# Reshaping a minibinder against a ferric uptake regulation protein

A phenylalanine sits in a loop of the ferric uptake regulation protein from Bacteroidales, offering a binder an aromatic ring beside a nonpolar isoleucine. This protein was the target for a 68-residue minibinder.

Target sequence: MKNVKIEVKNILTQYLEQNNMRKTVERFAVLDAAYSFGSFFTIEELDDLLMRKSFPVSRATLYNSLKLFQTLQLVVCHRLYDGTKYEATFIHHSNCHQICTMCGKVTEVDSRKISEAVDNTRFKRFRLESFSLYVYGTCSSCQAKMTRERNRKSKDKSVSKRVNIKQNKK

Starting binder sequence: GMSVREKLEAFREEVAEAIKKNEGNPSLKRLARSQLDRIDRVLESGSDNEMLAALVVRELYLKYIESQ

The two are predicted to dock like this:
């Protein structure tokens, strides 16, 4: 997918030219930075990345660029329980994500069964256009950490109890 | 040559065909139907600029659908 950045840059160029809009260096810098993330990002993280690349842009430029990219289907906006995040992905193939509340890891969930259930739902005087599902829980890595910490603490208490000799009654 | 509207109408038919080819994949079918609905709205009431916005994603969209 090395060519994704080239292809999305070409989409932006084509749109700007055909709408007689300026091809500002800032817009392309924001697009490139957005596509450097491998997961969800916040506008603050995008701003920080641009600053680290020595290409700061105004907050207005960030918002306006992200709005344009959403119109062009180059960025998806996710309204999560803890704030707005963005995803630089062309063709969002899953509307379903699981989010670890302990480490923040986001993973796409196979949406085939969920999509089928939504498609079989009768809505009232409504044309369904889209849906998003966010499932919050604890990932297997964080679960394993919790189990290891409990076992370590349990072993420490077991050793301490062995030092204290107690008589067992039958 | 083809107008922007005519090109978008052709893209619409390609998306409609993708729905037929992907009856066995509800997630992909849902994605294609969503794109079809977006194109239909733009064809019905969109400006030329909105039609162009819908059209410029065509090649990358079809490439993605074929890779699934």
């Amino acid at each position: 997918m090395k060519n994704v950045k080239i292809e999305v840059k070409n989409i932006l160029t084509q749109y700007l030219e055909q709408n007689n809009m300026r091809k500002t260096v800032e817009r392309f810098a924001v697009l490139d930075a957005a596509y450097s993330f491998g997961s969800f990002f916040t506008i603050e993280e995008l701003d920080d990345l641009l600053m680290r690349k020595s290409f700061p842009v105004s907050r207005a430029t960030l918002y306006n660029s992200l709005k344009l990219f959403q119109t062009l289907q180059l960025v998806v906006c996710h309204r999560l329980y803890d704030g707005t995040k963005y995803e630089a992905t062309f063709i969002h193939h899953s509307n379903c994500h699981q989010i670890c509340t302990m480490c923040g890891k986001v993973t796409e969930v196979d949406s085939r069964k969920i999509s089928e259930a939504v498609d079989n739902t009768r809505f009232k005087r409504f044309r369904l256009e889209s849906f998003s599902l966010y499932v919050y829980g604890t990932c297997s890595s964080c679960q394993a950490k919790m189990t290891r910490e409990r076992n370590r603490k349990s072993k420490d208490k077991s050793v301490s109890k062995r030092v204290n000799i107690k008589q067992n009654k039958k | 040559g083809m107008s922007v509207r005519e090109k978008l109408e052709a893209f619409r038919e390609e998306v409609a065909e993708a729905i037929k080819k992907n009856e066995g994949n509800p997630s992909l079918k849902r994605l294609a139907r969503s794109q079809l609905d977006r194109i239909d709205r733009v064809l019905e009431s969109g400006s030329d600029n909105e039609m162009l916005a819908a059209l410029v994603v065509r090649e990358l969209y079809l490439k993605y659908i074929e890779s699934q």

In the starting model, binder helix 3 lay across that loop, at the target's Phe90 and Ile91, and along the target helix bearing Ile11 and Tyr15. Binder helix 2 reached the target's polar Gln73, Asp119 and Glu129. All structures and binding effects here came from computation, not measurement. Each mutant was made from, and compared with, the template, meaning the best design so far.

## 1. Asn49Glu

Binder Asn49, in helix 3, only grazed the target's Tyr15 and Asn19. The Asn49Glu form was predicted to grip the target about as tightly as the template, and was not kept. The glutamate hydrogen-bonded to Tyr15 and rested against Asn19, but the cost of drawing a charge out of water may have offset these contacts.

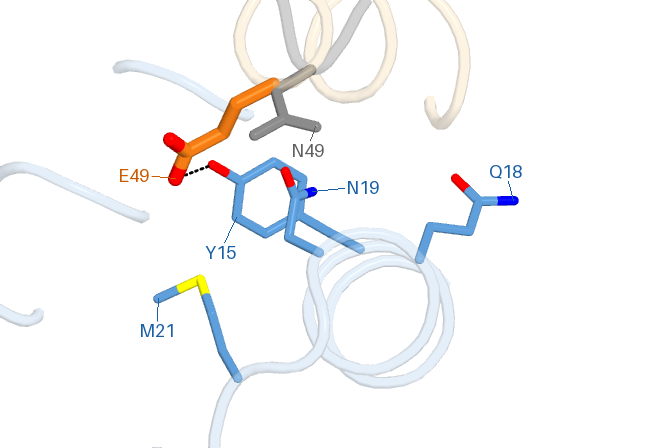
Asn49Glu is shown with the old side chain in gray, the new one in orange, and target Tyr15, Gln18, Asn19 and Met21 in blue. Throughout, dashed lines are the polar contacts of just the one model drawn; some don't hold up in repeat predictions, and the text doesn't count them.

## 2. Arg38Gln and Arg41His

In binder helix 2, Arg38 leaned on target Gln73, and Arg41 formed a salt bridge with target Glu129. Compared with the template, this mutant showed a large loss of predicted affinity and was dropped. It could not be placed reliably on the target. Losing the salt bridge is a plausible cause, although neither mutation was tested alone.

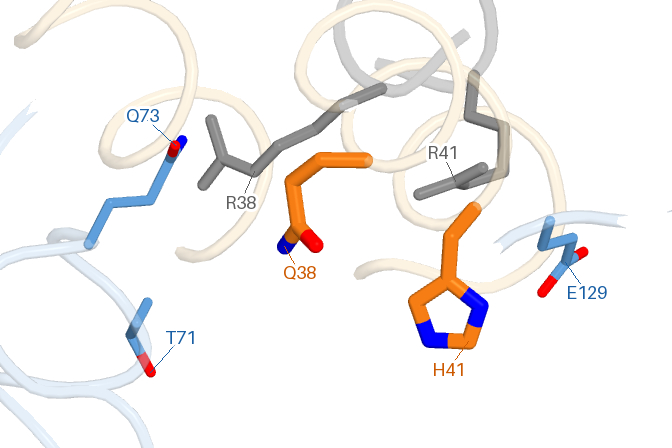
Arg38Gln and Arg41His are shown with target Thr71, Gln73 and Glu129.

## 3. Val56His

Binder Val56, in helix 3, nestled against the target's Ile11 and Gln14. With Val56His present, the modelled hold loosened sharply, so valine stayed. No dependable binding arrangement emerged. A bulky, polar ring probably fitted poorly where a compact hydrocarbon had met Ile11.

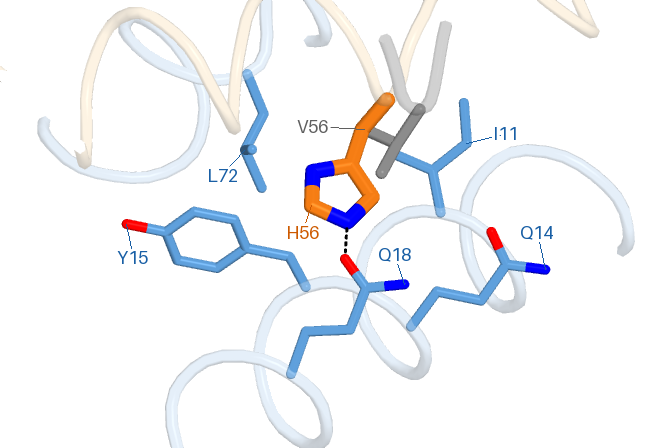
Val56His is shown among target Ile11, Gln14, Tyr15 and Leu72.

## 4. Val57Ile

Next along the binder helix, Val57 touched target Phe90. Val57Ile was likely a wash, and the template stood. The isoleucine contacted target Gln73 instead, suggesting that its extra carbon merely traded one contact for another.

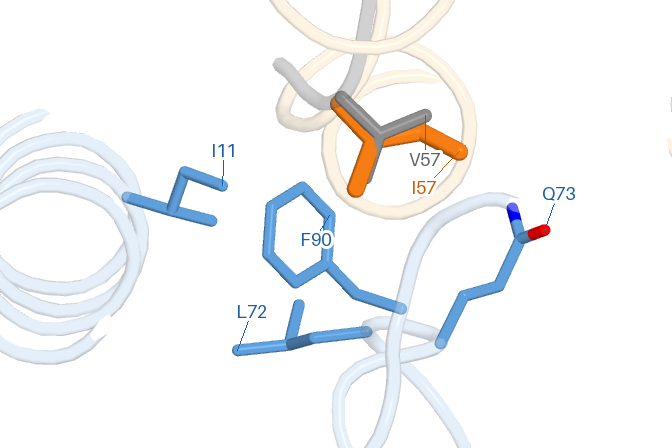
Val57Ile is shown beside target Ile11, Leu72, Gln73 and Phe90.

## 5. Arg30Lys

Binder Arg30, in helix 2, made a salt bridge with target Asp119. The Arg30Lys form was predicted to grip less tightly and was set aside. Its position on the target was uncertain, leaving no contacts to explain the loss. Lysine keeps the charge but has a different reach and shape, so charge alone apparently did not determine the fit.

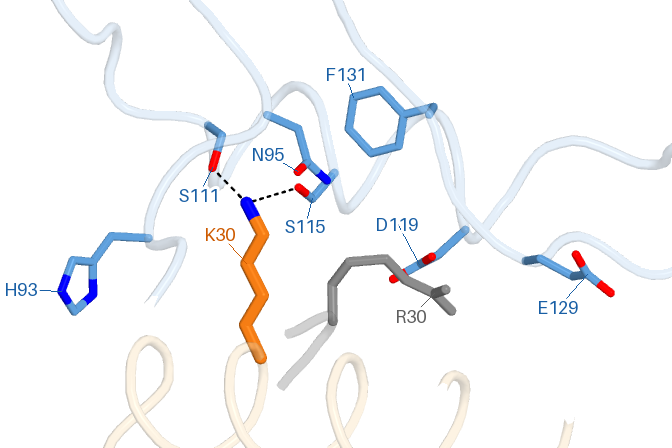
Arg30Lys is shown near target Ser115, Asp119, Glu129 and Phe131.

## 6. Leu60Ala and Tyr64Gly

In binder helix 3, Leu60 touched the target's Glu7, Ile11 and Phe90, while Tyr64 lay against target Ile91 and His93 and hydrogen-bonded to the latter. The double mutant showed essentially no change in computed affinity and was not adopted. Ala60 retained only Phe90, and Gly64 scarcely reached Ile91. Either both large side chains were dispensable, or the mutations had opposing effects.

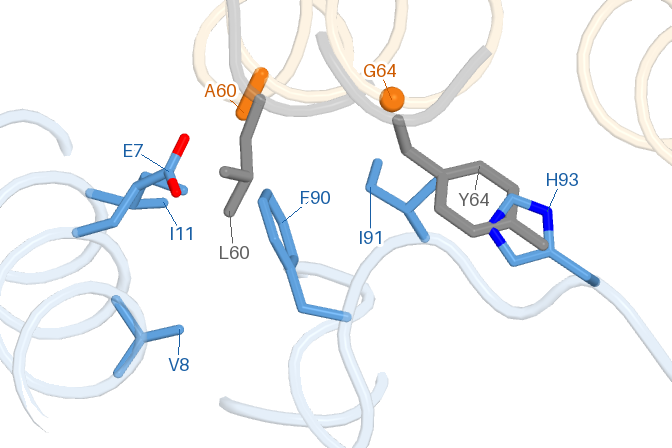
Leu60Ala and Tyr64Gly are shown with target Glu7, Ile11, Phe90, Ile91 and His93.

## 7. Leu60Asn

This mutation put a polar amide where binder Leu60 met the target's Glu7, Ile11 and Phe90. With it, the predicted hold stayed about the same, and the template was retained. Asn60 touched target Phe90 and Ile91, and binder Tyr64 gained contact with target His92. Leucine's nonpolar bulk therefore seemed unnecessary here.

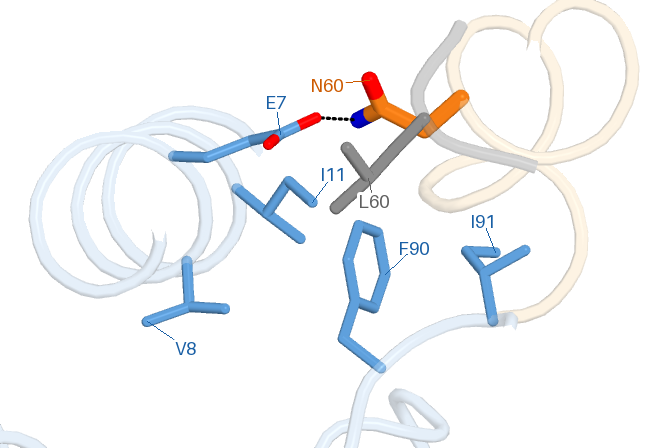
Leu60Asn is shown beside target Glu7, Ile11, Phe90 and Ile91.

## 8. Arg30Ser and Tyr64Glu

Binder Arg30 paired with target Asp119, and binder Tyr64 engaged target Ile91 and His93. Replacing both was likely neutral, and neither mutation was kept. Ser30 brushed the target's Asn95, Ser115 and Phe131, while Glu64 still touched Ile91. The salt bridge thus appeared dispensable in this combination, though the contacts did not explain why it fared better than Arg30Lys.

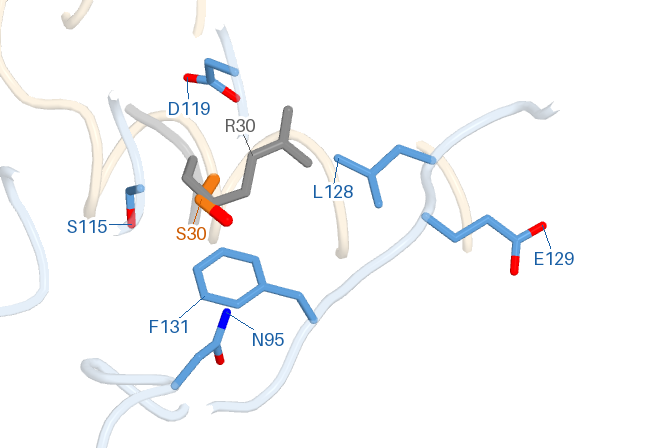
Arg30Ser is shown near target Asn95, Ser115, Asp119 and Phe131.

## 9. Pro26Asp and Arg38Ile

In binder helix 2, Pro26 rested on target Glu116 and Arg38 on target Gln73. The doubly mutated form was predicted to grip less tightly and was discarded. The model settled on no trustworthy placement. Aspartate may have been repelled by Glu116, or isoleucine may have suited the polar Gln73 poorly.

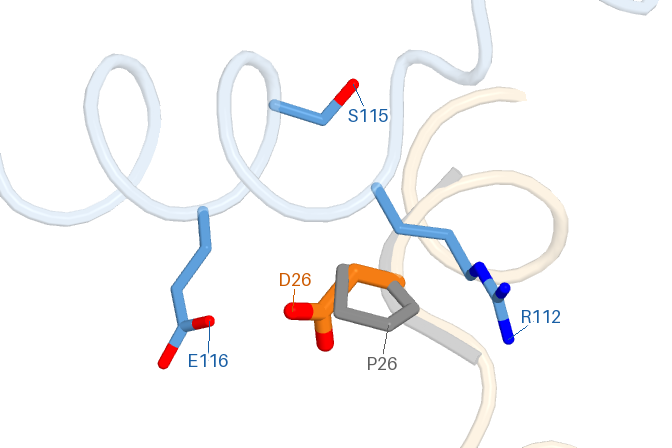
Pro26Asp is shown laid onto the earlier design's pose, with target Arg112, Ser115 and Glu116.

## 10. Asn49Glu and Val57Leu

Binder Asn49 skimmed target Tyr15 and Asn19, and binder Val57 met target Phe90. Relative to the template, this mutant lost predicted affinity and went no further. Its contacts could not be assigned reliably. Because Asn49Glu alone had been neutral, suspicion fell on leucine, which branches farther from the backbone than valine or isoleucine and may have fitted awkwardly.

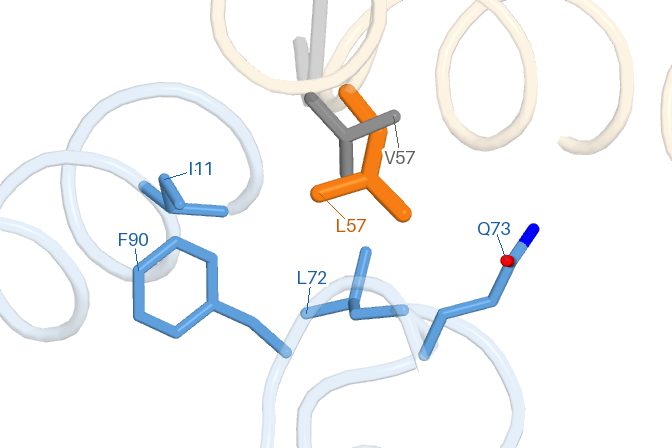
Val57Leu is shown among target Ile11, Leu72, Gln73 and Phe90.

## 11. Val56Ile and Tyr61Lys

In binder helix 3, Val56 contacted target Ile11 and Gln14, and Tyr61 covered target Phe90 and Ile91. With both mutations present, the modelled hold loosened, so the template remained. No convincing complex was found. Crowding at position 56 or exchanging an aromatic ring for a charge beside the nonpolar loop could each have been responsible.

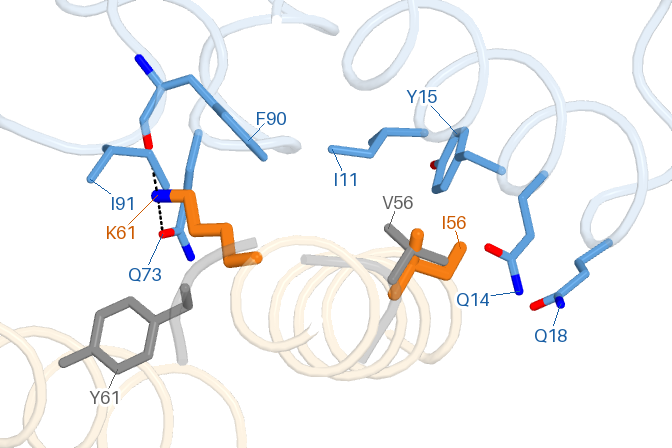
Val56Ile and Tyr61Lys are shown with target Ile11, Gln14, Phe90 and Ile91.

## 12. Leu60Ala

Binder Leu60, which spanned the target's Glu7, Ile11 and Phe90, was now shortened on its own. Leu60Ala was likely an improvement, and this mutant became the template. Ala60 kept the Phe90 contact, and binder Arg30 gained one with target Phe131. Alanine favors helices, and its small size may have let the binder settle more comfortably. In hindsight, Tyr64Gly had probably cancelled this benefit in mutant 6.

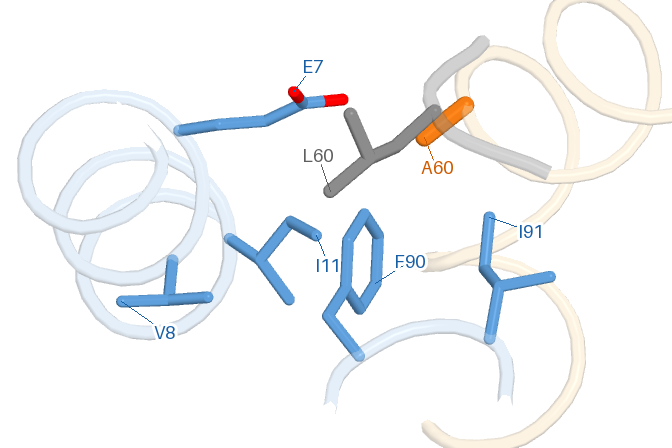
Leu60Ala is shown beside target Glu7, Ile11, Phe90 and Ile91.

## 13. Val56Ile and Val57Glu

In the new template, binder Val56 touched target Ile11, Gln14 and Tyr15, while binder Val57 touched target Gln73. The form carrying both mutations was predicted to grip far less tightly and was rejected. It had no well-defined placement. Burying a carboxylate near nonpolar target residues was a likely penalty, though Val56Ile, also present in mutant 11, may have contributed.

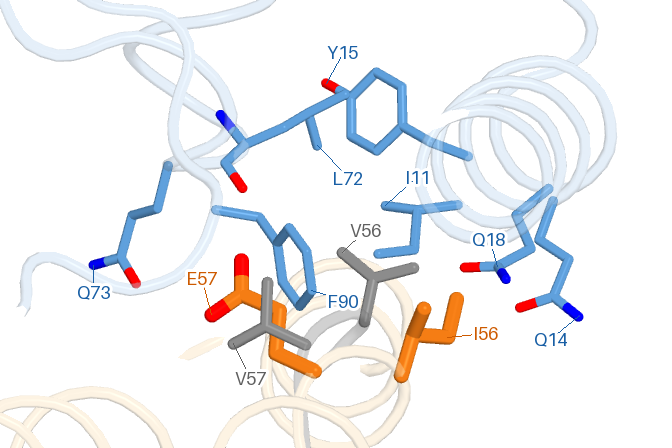
Val56Ile and Val57Glu are shown with target Ile11, Gln14, Tyr15, Gln73 and Phe90.

## 14. Tyr61Gln

The ring of binder Tyr61 lay on target Ile91. Against the template, the Tyr61Gln mutant showed a steep loss of computed affinity, so tyrosine stayed. Gln61 touched target Phe90 and hydrogen-bonded to its backbone, and the binder shifted. It gained contacts with target Leu72 and Ile11, plus a hydrogen bond from its Arg58 to target Gln73. However, binder Arg30 lost target Asp119 and Phe131, and binder Gln35 lost its hydrogen bond to Gln73. The ring probably helped seat both helices.

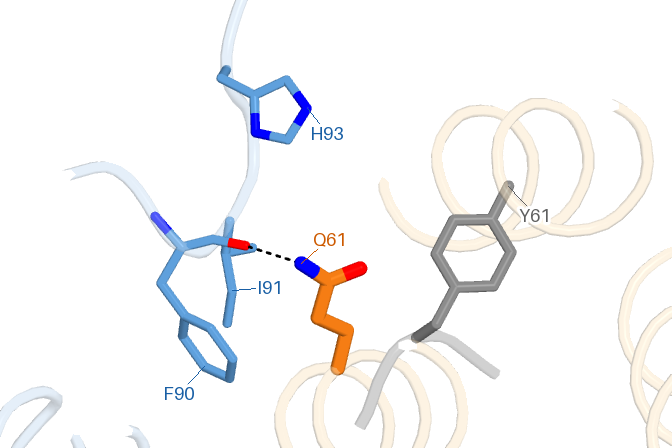
Tyr61Gln is shown beside target Phe90, Ile91 and His93.

## 15. Asn49Ser and Ala54Ile

In binder helix 3, Asn49 lightly touched target Tyr15 and Asn19, while Ala54 had no lasting target contact. With both mutations present, the predicted hold tightened greatly, and both entered the template. Ser49 hydrogen-bonded to Tyr15 and Asn19, and binder Val57 gained contact with target Ile11. Ile54 still had no steady target partner. Serine's short reach may have suited this polar edge, or isoleucine may have improved the binder's internal packing; their effects were not separated.

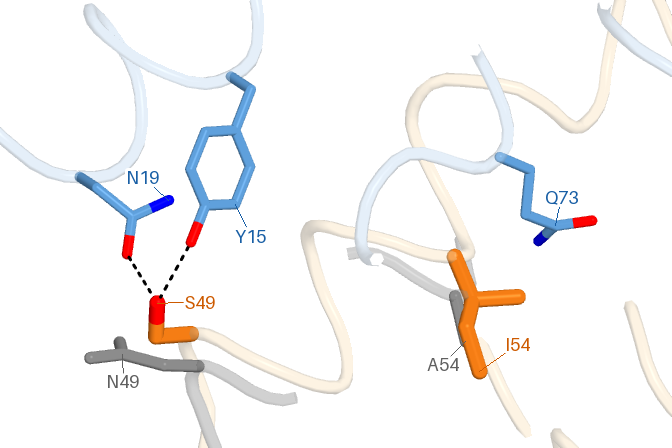
Asn49Ser and Ala54Ile are shown with target Tyr15, Asn19 and Gln73.

## 16. Ala32Leu and Val57Met

Binder Ala32, in helix 2, made no consistent target contact, and binder Val57 now rested on target Ile11. The pair was likely an improvement and was carried forward. Met57 reached both Ile11 and target Phe90, while Leu32 found no steady target partner. Binder Arg30, Leu31 and Ala53 gained contacts with target Ser115, Ile91 and Thr71, respectively, although Arg30 left target Phe131 and binder Ser49 lost its bond to target Tyr15. Flexible, unbranched methionine may have fitted where leucine had not, but Leu32 could also have helped indirectly.

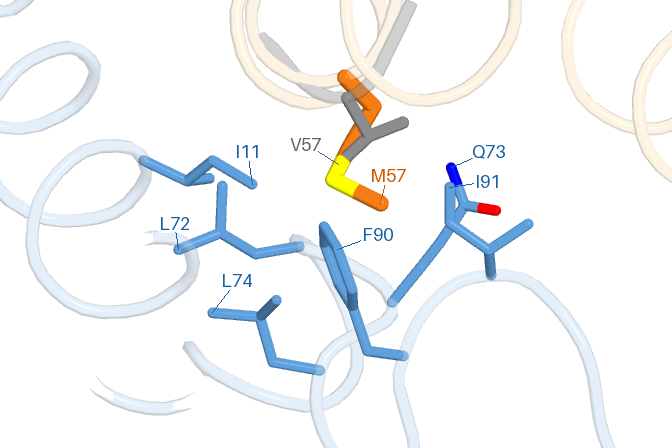
Val57Met is shown among target Ile11, Leu72, Leu74, Phe90 and Ile91.

## 17. Arg30Glu and Arg38Glu

Binder Arg30 now lay against target Ser115, and binder Arg38 against target Gln73. The charge-reversed form was predicted to grip less tightly and was not kept. Glu30 touched target Phe131, and Glu38 hardly reached Gln73. Binder Arg41 lost its salt bridge to target Glu129, and binder Leu52 lost target Tyr15. The added negative charges were probably unwelcome near the target's acidic Asp119 and Glu129.

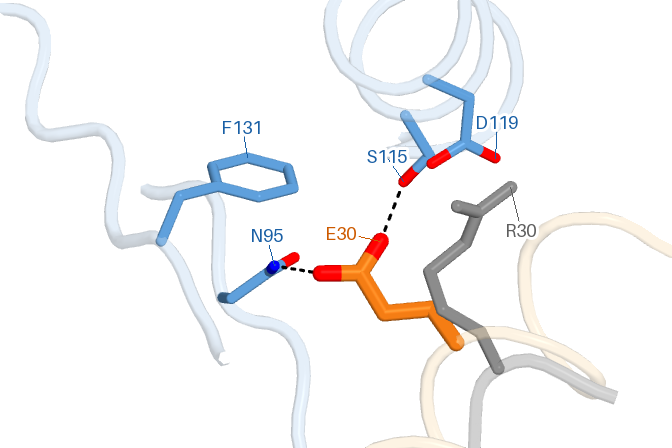
Arg30Glu is shown near target Asn95, Ser115, Asp119 and Phe131.

## 18. Ser49Arg

Binder Ser49 hydrogen-bonded to target Asn19. Compared with the template, the Ser49Arg mutant showed no clear change in predicted affinity, so serine stayed. Arg49 kept that bond and lay along Asn19 and target Met21, but binder Leu52 and Ala53 lost target Tyr15 and Thr71, respectively. Gains and losses seemingly balanced.

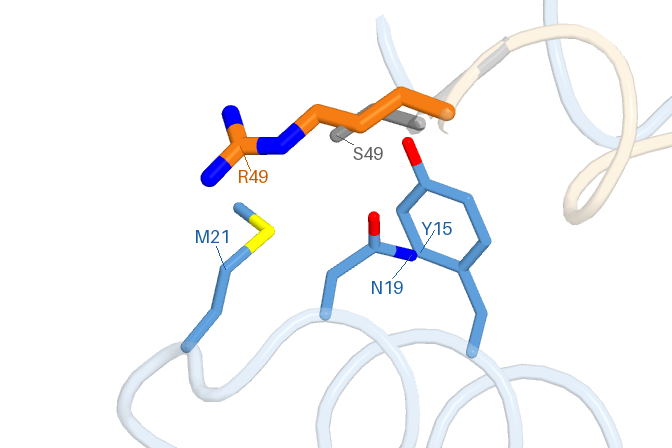
Ser49Arg is shown beside target Tyr15, Asn19 and Met21.

## What this target wants from a binder

The best design was mutant 16, carrying Ala32Leu, Asn49Ser, Ala54Ile, Val57Met and Leu60Ala. Its interface was modelled with confidence, and it was predicted to bind far better than the starting design.

Final binder sequence: GMSVREKLEAFREEVAEAIKKNEGNPSLKRLLRSQLDRIDRVLESGSDSEMLAILVMREAYLKYIESQ

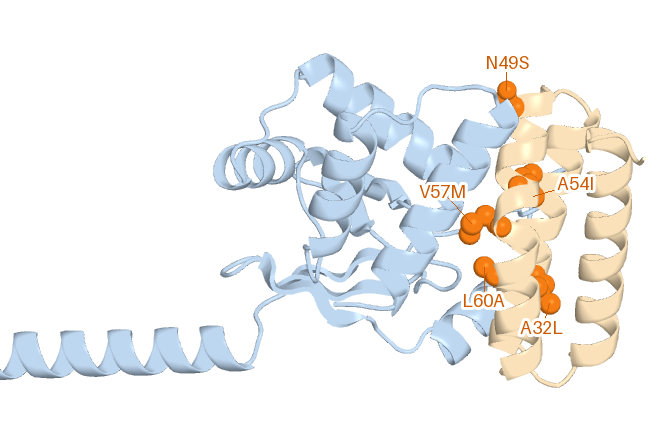
The final complex is shown with the target in pale blue, the binder in pale orange, and side chains that differ from the start as orange spheres.

The predictions favored a closely fitted, mostly nonpolar face on binder helix 3. That meant compact Val56 against target Ile11, Gln14 and Tyr15, flexible Met57 between target Ile11 and Phe90, and small Ala60 beside Phe90. Aromatic Tyr61 covered target Ile91, with a less certain contribution from Tyr64. Binder position 49 tolerated several polar side chains near target Asn19, and larger nonpolar residues at 32 and 54 accompanied gains without being tested alone.

On binder helix 2, the predictions favored keeping Gln35 and Arg38 at target Gln73, Arg41 paired with target Glu129, and Arg30 near target Ser115. They argued against making binder positions 30 and 38 both acidic, and against lysine at 30, histidine at 56, losing the ring at 61, and probably leucine or glutamate at 57.